Mutating a minibinder against a TetR-type protein

The target was an HTH tetR-type domain-containing protein from Mycobacteriaceae.

Target sequence: MAPKPKSTRLSVEDWLEVGYTVLAEEGVRALKVERLCQQAGVTRGSFYWHFEDIDNYRAALVESWNKFLERDRQALSELDSLPPRQRLSAMMGTLVSPQYWMLERAMREWARLDPVAAENIRAADRHLLRTVTKAYRDYGFSPEDAKLRAELTFAAGIGLLHLTGSAEQAQSLAQRERFLDLMLTEAGVASDH

Starting minibinder sequence: MSRSEIVGPIEFHEFYVKFQIKFLKKNDGSKKFKNFVDLFEEFEKEFDKKIDKVVEKRLKELQ

Predicted starting complex, target first:
């Protein structure tokens, strides 16, 4: 039985997606009831039906982000069965969406002000570093070289969040493949020593 | 409005990640998916189908 039309009824999940959009575009300082309602195209009453106040909403958003980070960690574990280059390629591919790129930057900036968000991101980053390090080791690098390459890969990803400021900065996927080729290349065969 | 803006950034990201894992496992290093460009082209085909369904649902709700 098809549900009947409803006047712009937003679930909690819908409100959280509105918040992510506002965060990605304008940052945490824009998370205000009026701005959220403007983005959603609904009234303040619709907001207060679900959330006591803006602090309650912000806490829900941080919790939702943590749940997302947990799901993302679980998805990363599914990569363990792939060849190591494909694992690295897949992890590099998670940053292809400009909107997600801006959201991740905004969340990392918010984490500077929110200890819960900071702890959650730190835990997710440690899991990512372990996964990337394992991929380099499985590719054939020594434990020391694999750790270094994983740290450089992570640092490059973080740096790129700050070099890319808008959707038009979503670069050619081929450029990301060339980065991976560089990270896997043994120029001068130094890896044997 | 771009197609990726029809859904939120989290929903877009998770759809992409699930697609990527599924196709990499299905192809198991096959020649079809040699790099990100090829993978993303296949992703866009599947994402267009998802967007068509979202748009269709919203149009029904406006009747």
């Amino acid at each position: 039985m098809a549900p009947k039309p409803k006047s712009t009824r937003l679930s909690v999940e819908d409100w959280l997606e509105v918040g992510y959009t506002v965060l990605a575009e304008e940052g945490v300082r824009a998370l205000k009831v009026e701005r959220l309602c403007q983005q959603a195209g609904v009234t303040r009453g619709s907001f207060y039906w679900h959330f006591e106040d803006i602090d309650n909403y912000r806490a829900a958003l941080v919790e939702s982000w943590n749940k997302f980070l947990e799901r993302d960690r679980q998805a990363l574990s599914e990569l363990d069965s792939l060849p190591p280059r494909q694992r690295l390629s897949a992890m590099m591919g998670t940053l292809v969406s400009p909107q997600y790129w801006m959201l991740e930057r905004a969340m990392r900036e918010w984490a500077r002000l929110d200890p819960v968000a900071a702890e959650n991101i730190r835990a997710a980053d440690r899991h990512l570093l372990r996964t990337v390090t394992k991929a380099y080791r499985d590719y054939g690098f020594s434990p020391e070289d694999a750790k270094l390459r994983a740290e450089l890969t992570f640092a490059a990803g973080i740096g790129l969040l700050h070099l890319t400021g808008s959707a038009e900065q979503a670069q050619s996927l081929a450029q990301r493949e060339r980065f991976l080729d560089l990270m896997l290349t043994e120029a001068g065969v130094a890896s044997d020593h | 409005m771009s197609r990726s803006e029809i859904v939120g950034p989290i929903e877009f990201h998770e759809f992409y990640v699930k697609f990527q894992i599924k196709f990499l496992k299905k192809n198991d290093g096959s020649k079809k998916f040699k790099n990100f460009v090829d993978l993303f082209e296949e992703f866009e085909k599947e994402f267009d189908k998802k967007i068509d369904k979202v748009v269709e649902k919203r149009l029904k709700e406006l009747q």

All structures and effects on binding described here were computed, and none has been tested by experiment.

The first round made the binder mutation His13→Glu. The histidine had rested against the target's Phe68, Thr94 and Tyr100 and formed a hydrogen bond with its Asp72. The variant was predicted to bind far less strongly than the starting design, which remained the baseline. No reliable pose emerged, but glutamate would probably put a negative charge beside Asp72 while removing a ring from among aromatic neighbors.

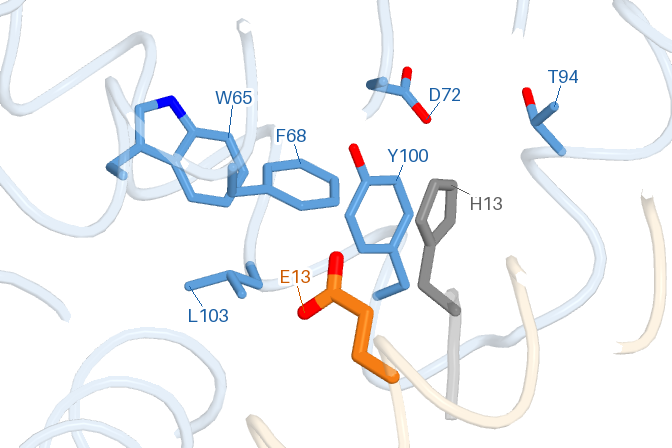
His13→Glu laid onto the earlier pose, with the old side chain gray, the new one orange and target residues, including Phe68, Asp72 and Tyr100, blue. Dashes in these pictures mark polar contacts in a single prediction; a bond that most other predictions lack is treated as absent in the text.

Next came Phe12→Tyr, at a binder position touching the target's Ser97. The modeled hold on the target was essentially unchanged, and the baseline stood. Tyrosine kept no consistent target contact, suggesting that this ring contributed little to the interface.

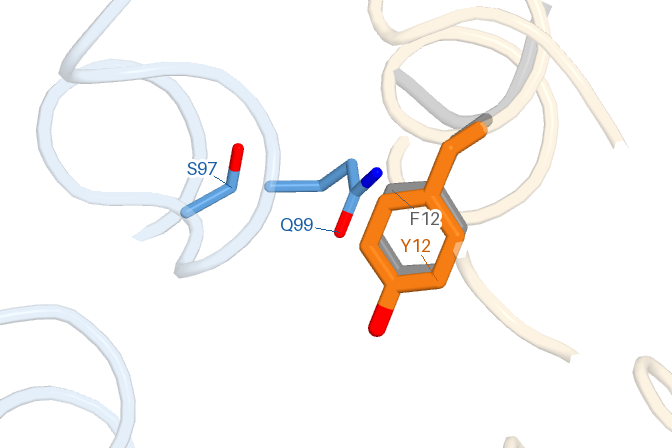
Phe12→Tyr beside the target's Ser97 and Gln99.

Ile21→Val shortened a binder side chain lying against the target's Ala75, Glu78 and Leu79. The mutation appeared favorable to predicted binding and entered the baseline. Valine kept only Glu78 and Leu79, and the binder's Lys25 lost a hydrogen bond to the Glu78 backbone. These losses do not explain the gain, though a smaller side chain may have let the helix sit more comfortably.

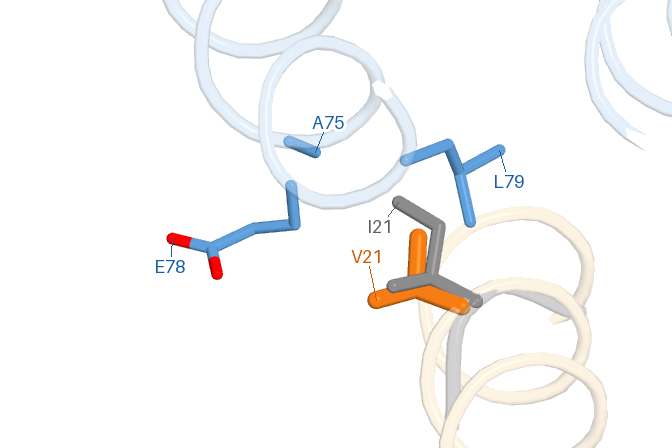
Ile21→Val with the target's Ala75, Glu78 and Leu79.

Tyr16→Gln replaced a binder ring that lay on the target's Gly93 and Val96. Predicted binding was weaker, so tyrosine stayed. Glutamine only grazed the target's Gly93 and Ser97, the pose shifted, and the binder's Phe36 lost contact with the target's Leu173 and Arg176. Glycine leaves the surface of a helix exposed, and a broad ring probably covered it better than a thin, polar side chain.

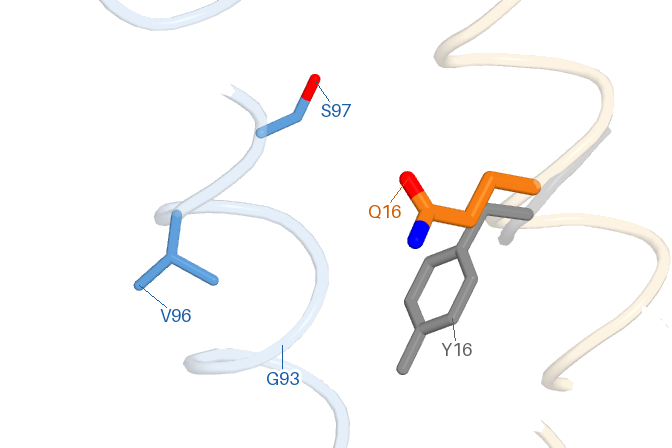
Tyr16→Gln near the target's Gly93, Val96 and Ser97.

Phe40→Gln altered the binder's third helix, where phenylalanine had touched the target's Val96 and Leu173. Once it was introduced, the design became a tighter binder in the prediction and took over as the baseline. Glutamine retained Leu173, while the binder's Val17 reached the target's Thr94 and its Phe36 traded Leu173 and Arg176 for Gln86. Removing a bulky ring may have allowed a better seating, with a polar group suited to the nearby target Arg176.

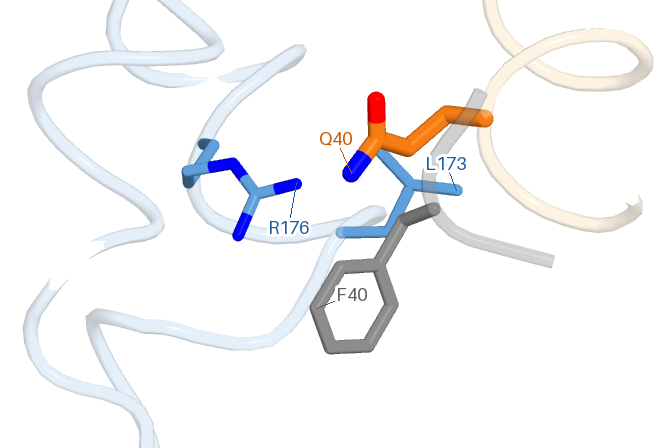
Phe40→Gln with the target's Leu173 and Arg176, the old binder laid onto the new pose.

The next round combined Pro9→Arg/Glu14→Asp. The binder's proline had touched the target's Gln99, Tyr100 and Leu103, while its glutamate lay on Phe68 and formed a salt bridge with Arg71. Introducing the pair greatly decreased predicted affinity, and both were dropped. Aspartate kept the glutamate's partners. Residue 9 left its old neighbors, gaining a salt bridge to the target's Glu25 and a backbone hydrogen bond to Glu17. The lost packing is a plausible cause, but the two mutations were not separated.

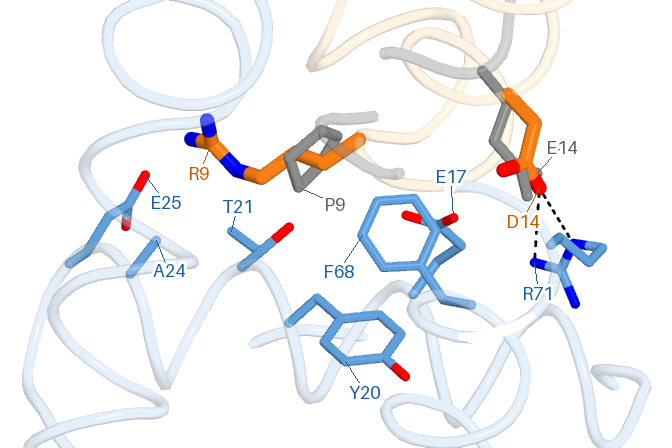
Pro9→Arg/Glu14→Asp with target residues including Glu17, Glu25, Phe68 and Arg71.

Val7→Arg changed a residue in the binder's first helix whose backbone had been hydrogen-bonded to that of the target's Met1. The variant was predicted to bind less strongly than the baseline and was set aside. Arginine lay along the target's Glu13, Asp14 and Glu17, forming a salt bridge with Asp14. The contacts give no clear reason for the decline, although exposed charge pairs often gain little because water already satisfies both partners.

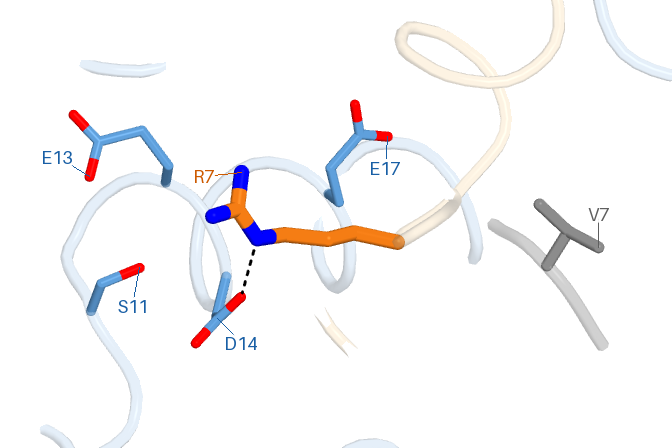
Val7→Arg near the target's Glu13, Asp14 and Glu17, the old binder laid onto the new pose.

Pro9→Ile returned to the binder proline beside the target's Gln99, Tyr100 and Leu103. With this mutation the modeled hold tightened, and it joined the baseline. Isoleucine kept all three neighbors and added a backbone hydrogen bond to the target's Glu17, plausibly through the amide hydrogen that proline lacks. The arginine variant had made that bond too, so the benefit probably depended on also keeping nonpolar packing.

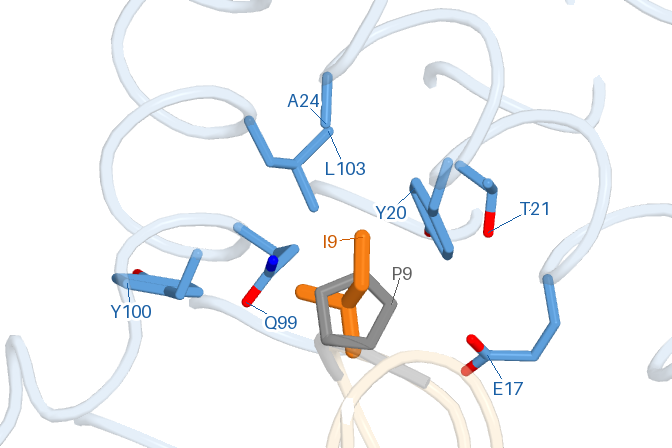
Pro9→Ile with target residues including Glu17, Gln99, Tyr100 and Leu103.

Phe36→Asn/Val37→Lys changed two adjacent binder residues. Phenylalanine had touched the target's Gln86 and Ser89, and valine its Leu173. The pair seemed favorable to computed binding and was carried forward. Asparagine kept Gln86 and formed hydrogen bonds with the target's Ser89 and Glu177, while lysine lay against Leu173 and Glu177. The binder also gained hydrogen bonds from Tyr16 to the target's Gly93 backbone and from Gln40 to Arg176. Polar side chains likely suited this largely polar patch, though neither mutation can be credited alone.

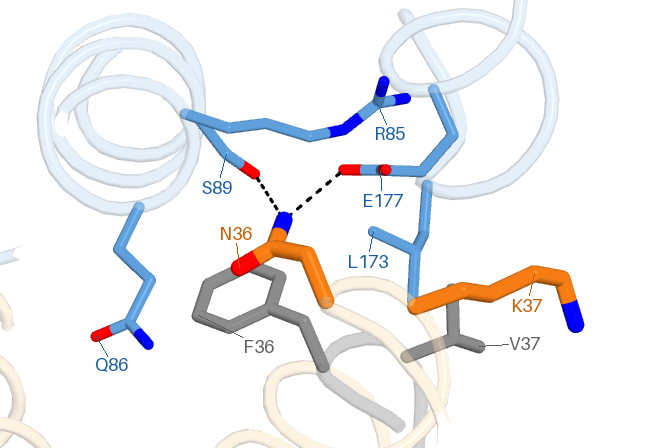
Phe36→Asn/Val37→Lys with the target's Gln86, Ser89, Leu173 and Glu177.

Val21→Met revisited the binder position against the target's Glu78 and Leu79. Binding after this mutation was predicted to be much weaker, and valine stayed. Methionine touched the same two residues, but the binder's His13 lost its hydrogen bond to Asp72, and its Tyr16 lost both the Gly93 bond and contact with Thr94. A long side chain may have levered the helix out of place, consistent with valine having outperformed isoleucine.

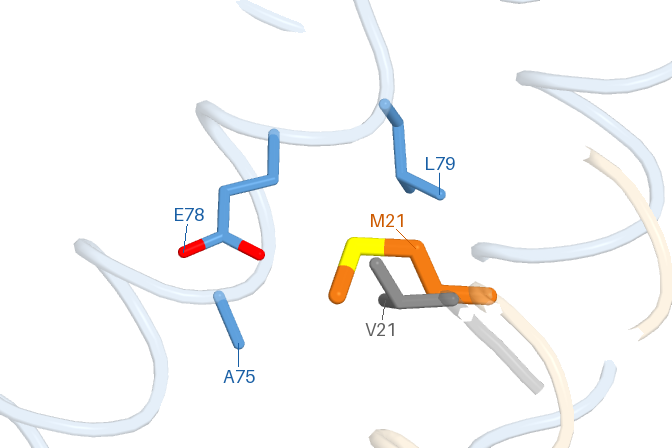
Val21→Met beside the target's Ala75, Glu78 and Leu79.

Glu5→Asp shortened an acidic binder residue that touched the target's Gln99 and sat near the like charge of Glu25. The design became neither a tighter nor a weaker binder in the prediction, so glutamate was retained. Aspartate drew away from Glu25 but only brushed Gln99, which the binder's Ser4 now touched. These small effects may have canceled, or may simply have mattered little.

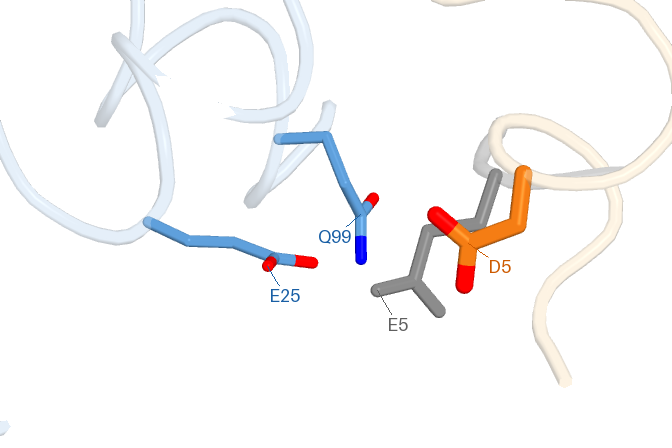
Glu5→Asp with the target's Glu25 and Gln99.

Ile10→Val trimmed a binder side chain nestled among the target's Tyr20, Trp65, Phe68 and Leu103. Introducing it left predicted affinity about the same, and the baseline kept isoleucine. Valine reached only Tyr20 and Phe68, while the backbone of the binder's Glu11 gained a hydrogen bond to the target's Glu17. This hydrophobic site apparently tolerated a slightly smaller branched residue, perhaps helped by the new bond.

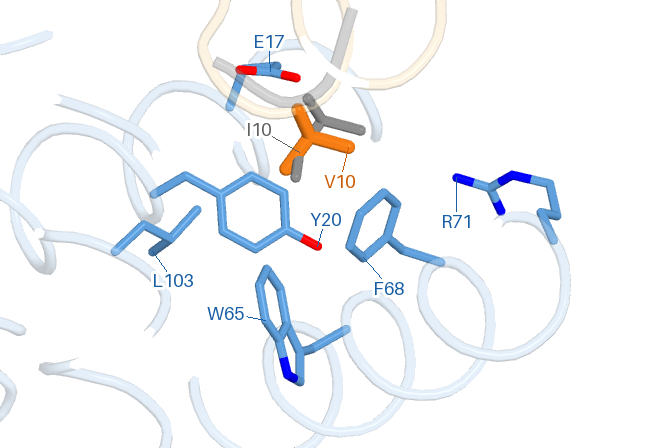
Ile10→Val among target residues including Tyr20, Trp65, Phe68 and Leu103.

Lys37→Arg exchanged basic residues where the binder touched the target's Leu173 and Glu177. The variant was expected to bind about as strongly as the baseline and was not adopted. Arginine kept both contacts and added the target's Ala174. Either residue could presumably lay its chain along the leucine and present a positive charge near the glutamate.

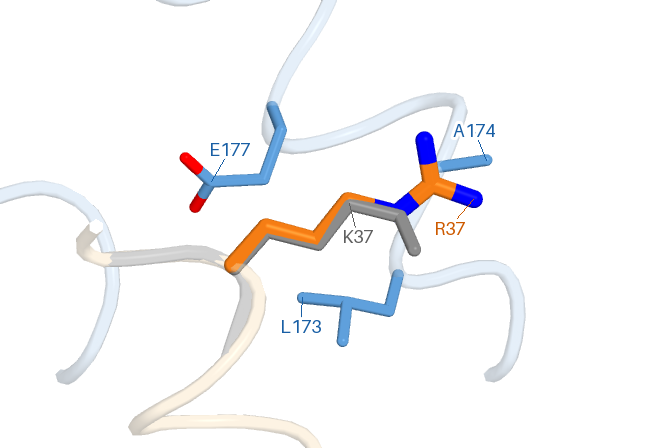
Lys37→Arg with the target's Leu173, Ala174 and Glu177.

Leu24→Met altered the binder's contact with the target's Leu82. The predicted hold loosened, and leucine was kept. Methionine still touched Leu82, but the binder's Asn36 and Leu39 both lost the target's Gln86, and Asn36 lost its hydrogen bond to Ser89. The branched shape of leucine may have helped keep the neighboring third helix in position.

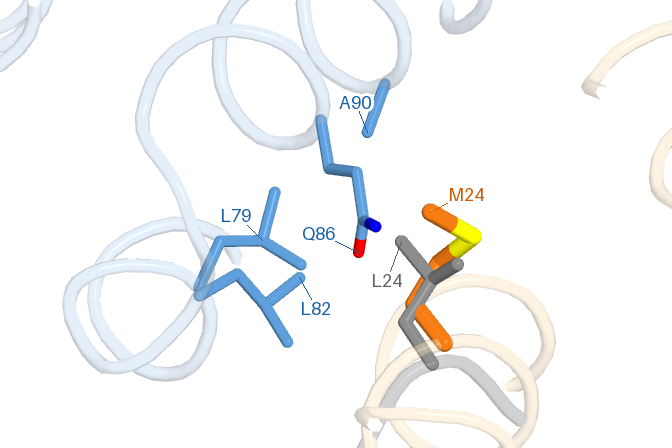
Leu24→Met near the target's Leu79, Leu82, Gln86 and Ala90.

Glu41→Gln removed the charge from a binder residue resting on the target's Leu173. It seemed inconsequential for predicted binding, leaving the baseline as it was. Glutamine kept the contact, while the binder's Gln40 lost its hydrogen bond to the target's Arg176. Neither that bond nor the charge appeared essential.

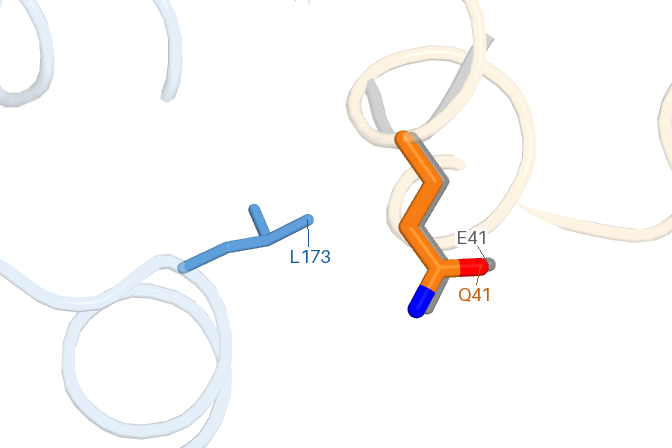
Glu41→Gln beside the target's Leu173.

Gln20→Phe placed a ring where the binder's glutamine had touched the target's Ala90. Modeled binding was weaker, and the mutation was discarded. Phenylalanine still touched Ala90, but the binder's Tyr16, one helical turn away, lost its contacts with the target's Gly93 and Thr94, including the hydrogen bond. The rigid ring probably displaced its neighbor, a cost that new binder backbone bonds to the target's Glu17 did not offset.

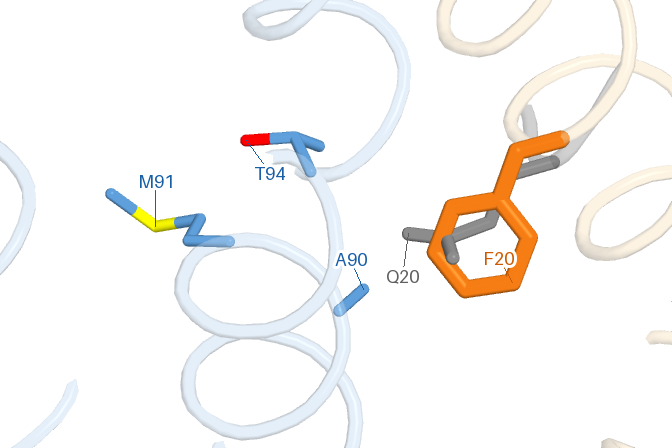
Gln20→Phe with the target's Ala90, Met91 and Thr94.

Leu39→Ala cut back a binder side chain lying against the target's Gln86. Once it was introduced, the design was predicted to be a weaker binder, so leucine stayed. Alanine made no lasting target contact, the binder's Asn36 also lost Gln86, and its Tyr16 came away from the target's Gly93. Leucine likely supported the surrounding interface as well as making its own contact.

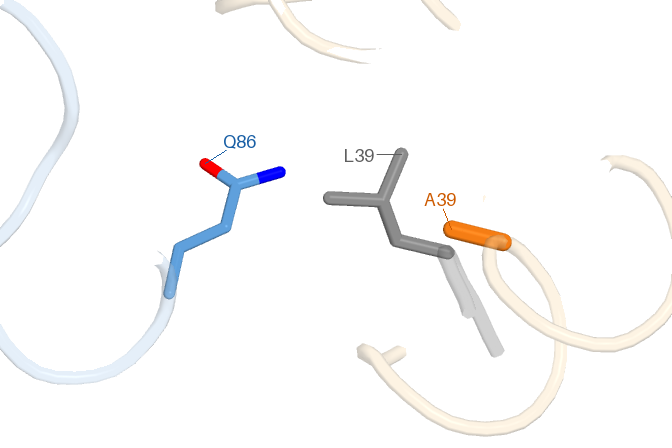
Leu39→Ala beside the target's Gln86.

The best design overall carried Pro9→Ile/Ile21→Val/Phe36→Asn/Val37→Lys/Phe40→Gln. It was predicted to bind far better than the starting design, with a confidently modeled interface.

Final minibinder sequence: MSRSEIVGIIEFHEFYVKFQVKFLKKNDGSKKFKNNKDLQEEFEKEFDKKIDKVVEKRLKELQ

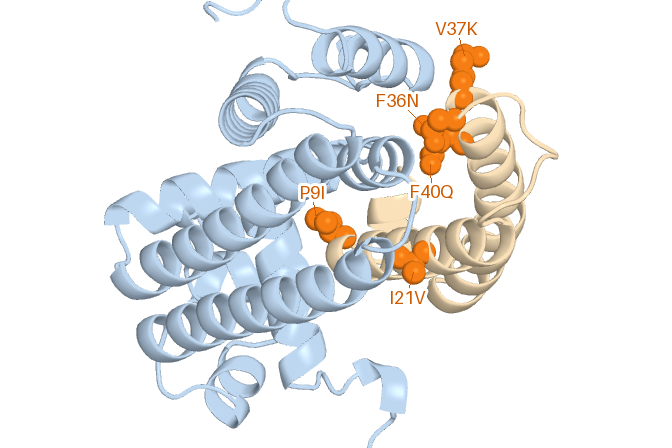
The whole final complex, with the target pale blue, the binder pale orange and side chains that differ from the start shown as orange spheres.

The predictions favored an interface carried by the binder's second helix. They favored His13 bonding to the target's Asp72, and Tyr16 covering the target's Gly93 and bonding to its backbone. Nonpolar binder residues suited position 9, against the target's Tyr100 and Leu103, and position 10, against Tyr20 and Phe68, with isoleucine preferred at the first and isoleucine or valine serving at the second. Farther along, the binder did best with a compact valine at 21, against the target's Glu78 and Leu79, and leucine at 24, against Leu82.

On the binder's third helix, the predictions favored Asn36 together with a basic residue at 37, facing the target's Ser89 and Glu177, along with glutamine at 40 and a retained Leu39 beside the target's Gln86. Binder positions 5, 12 and 41 tolerated conservative changes. The predictions argued against an acid at 13, losing the ring at 16, adding one at 20, methionine at 21 or 24, and alanine at 39. Neither variant that reached for the target's acidic residues with arginine, at 7 or 9, was favored. A mutation could keep its own contacts and still lower predicted binding, so the bonds made by His13, Tyr16 and Asn36 are worth checking after any change.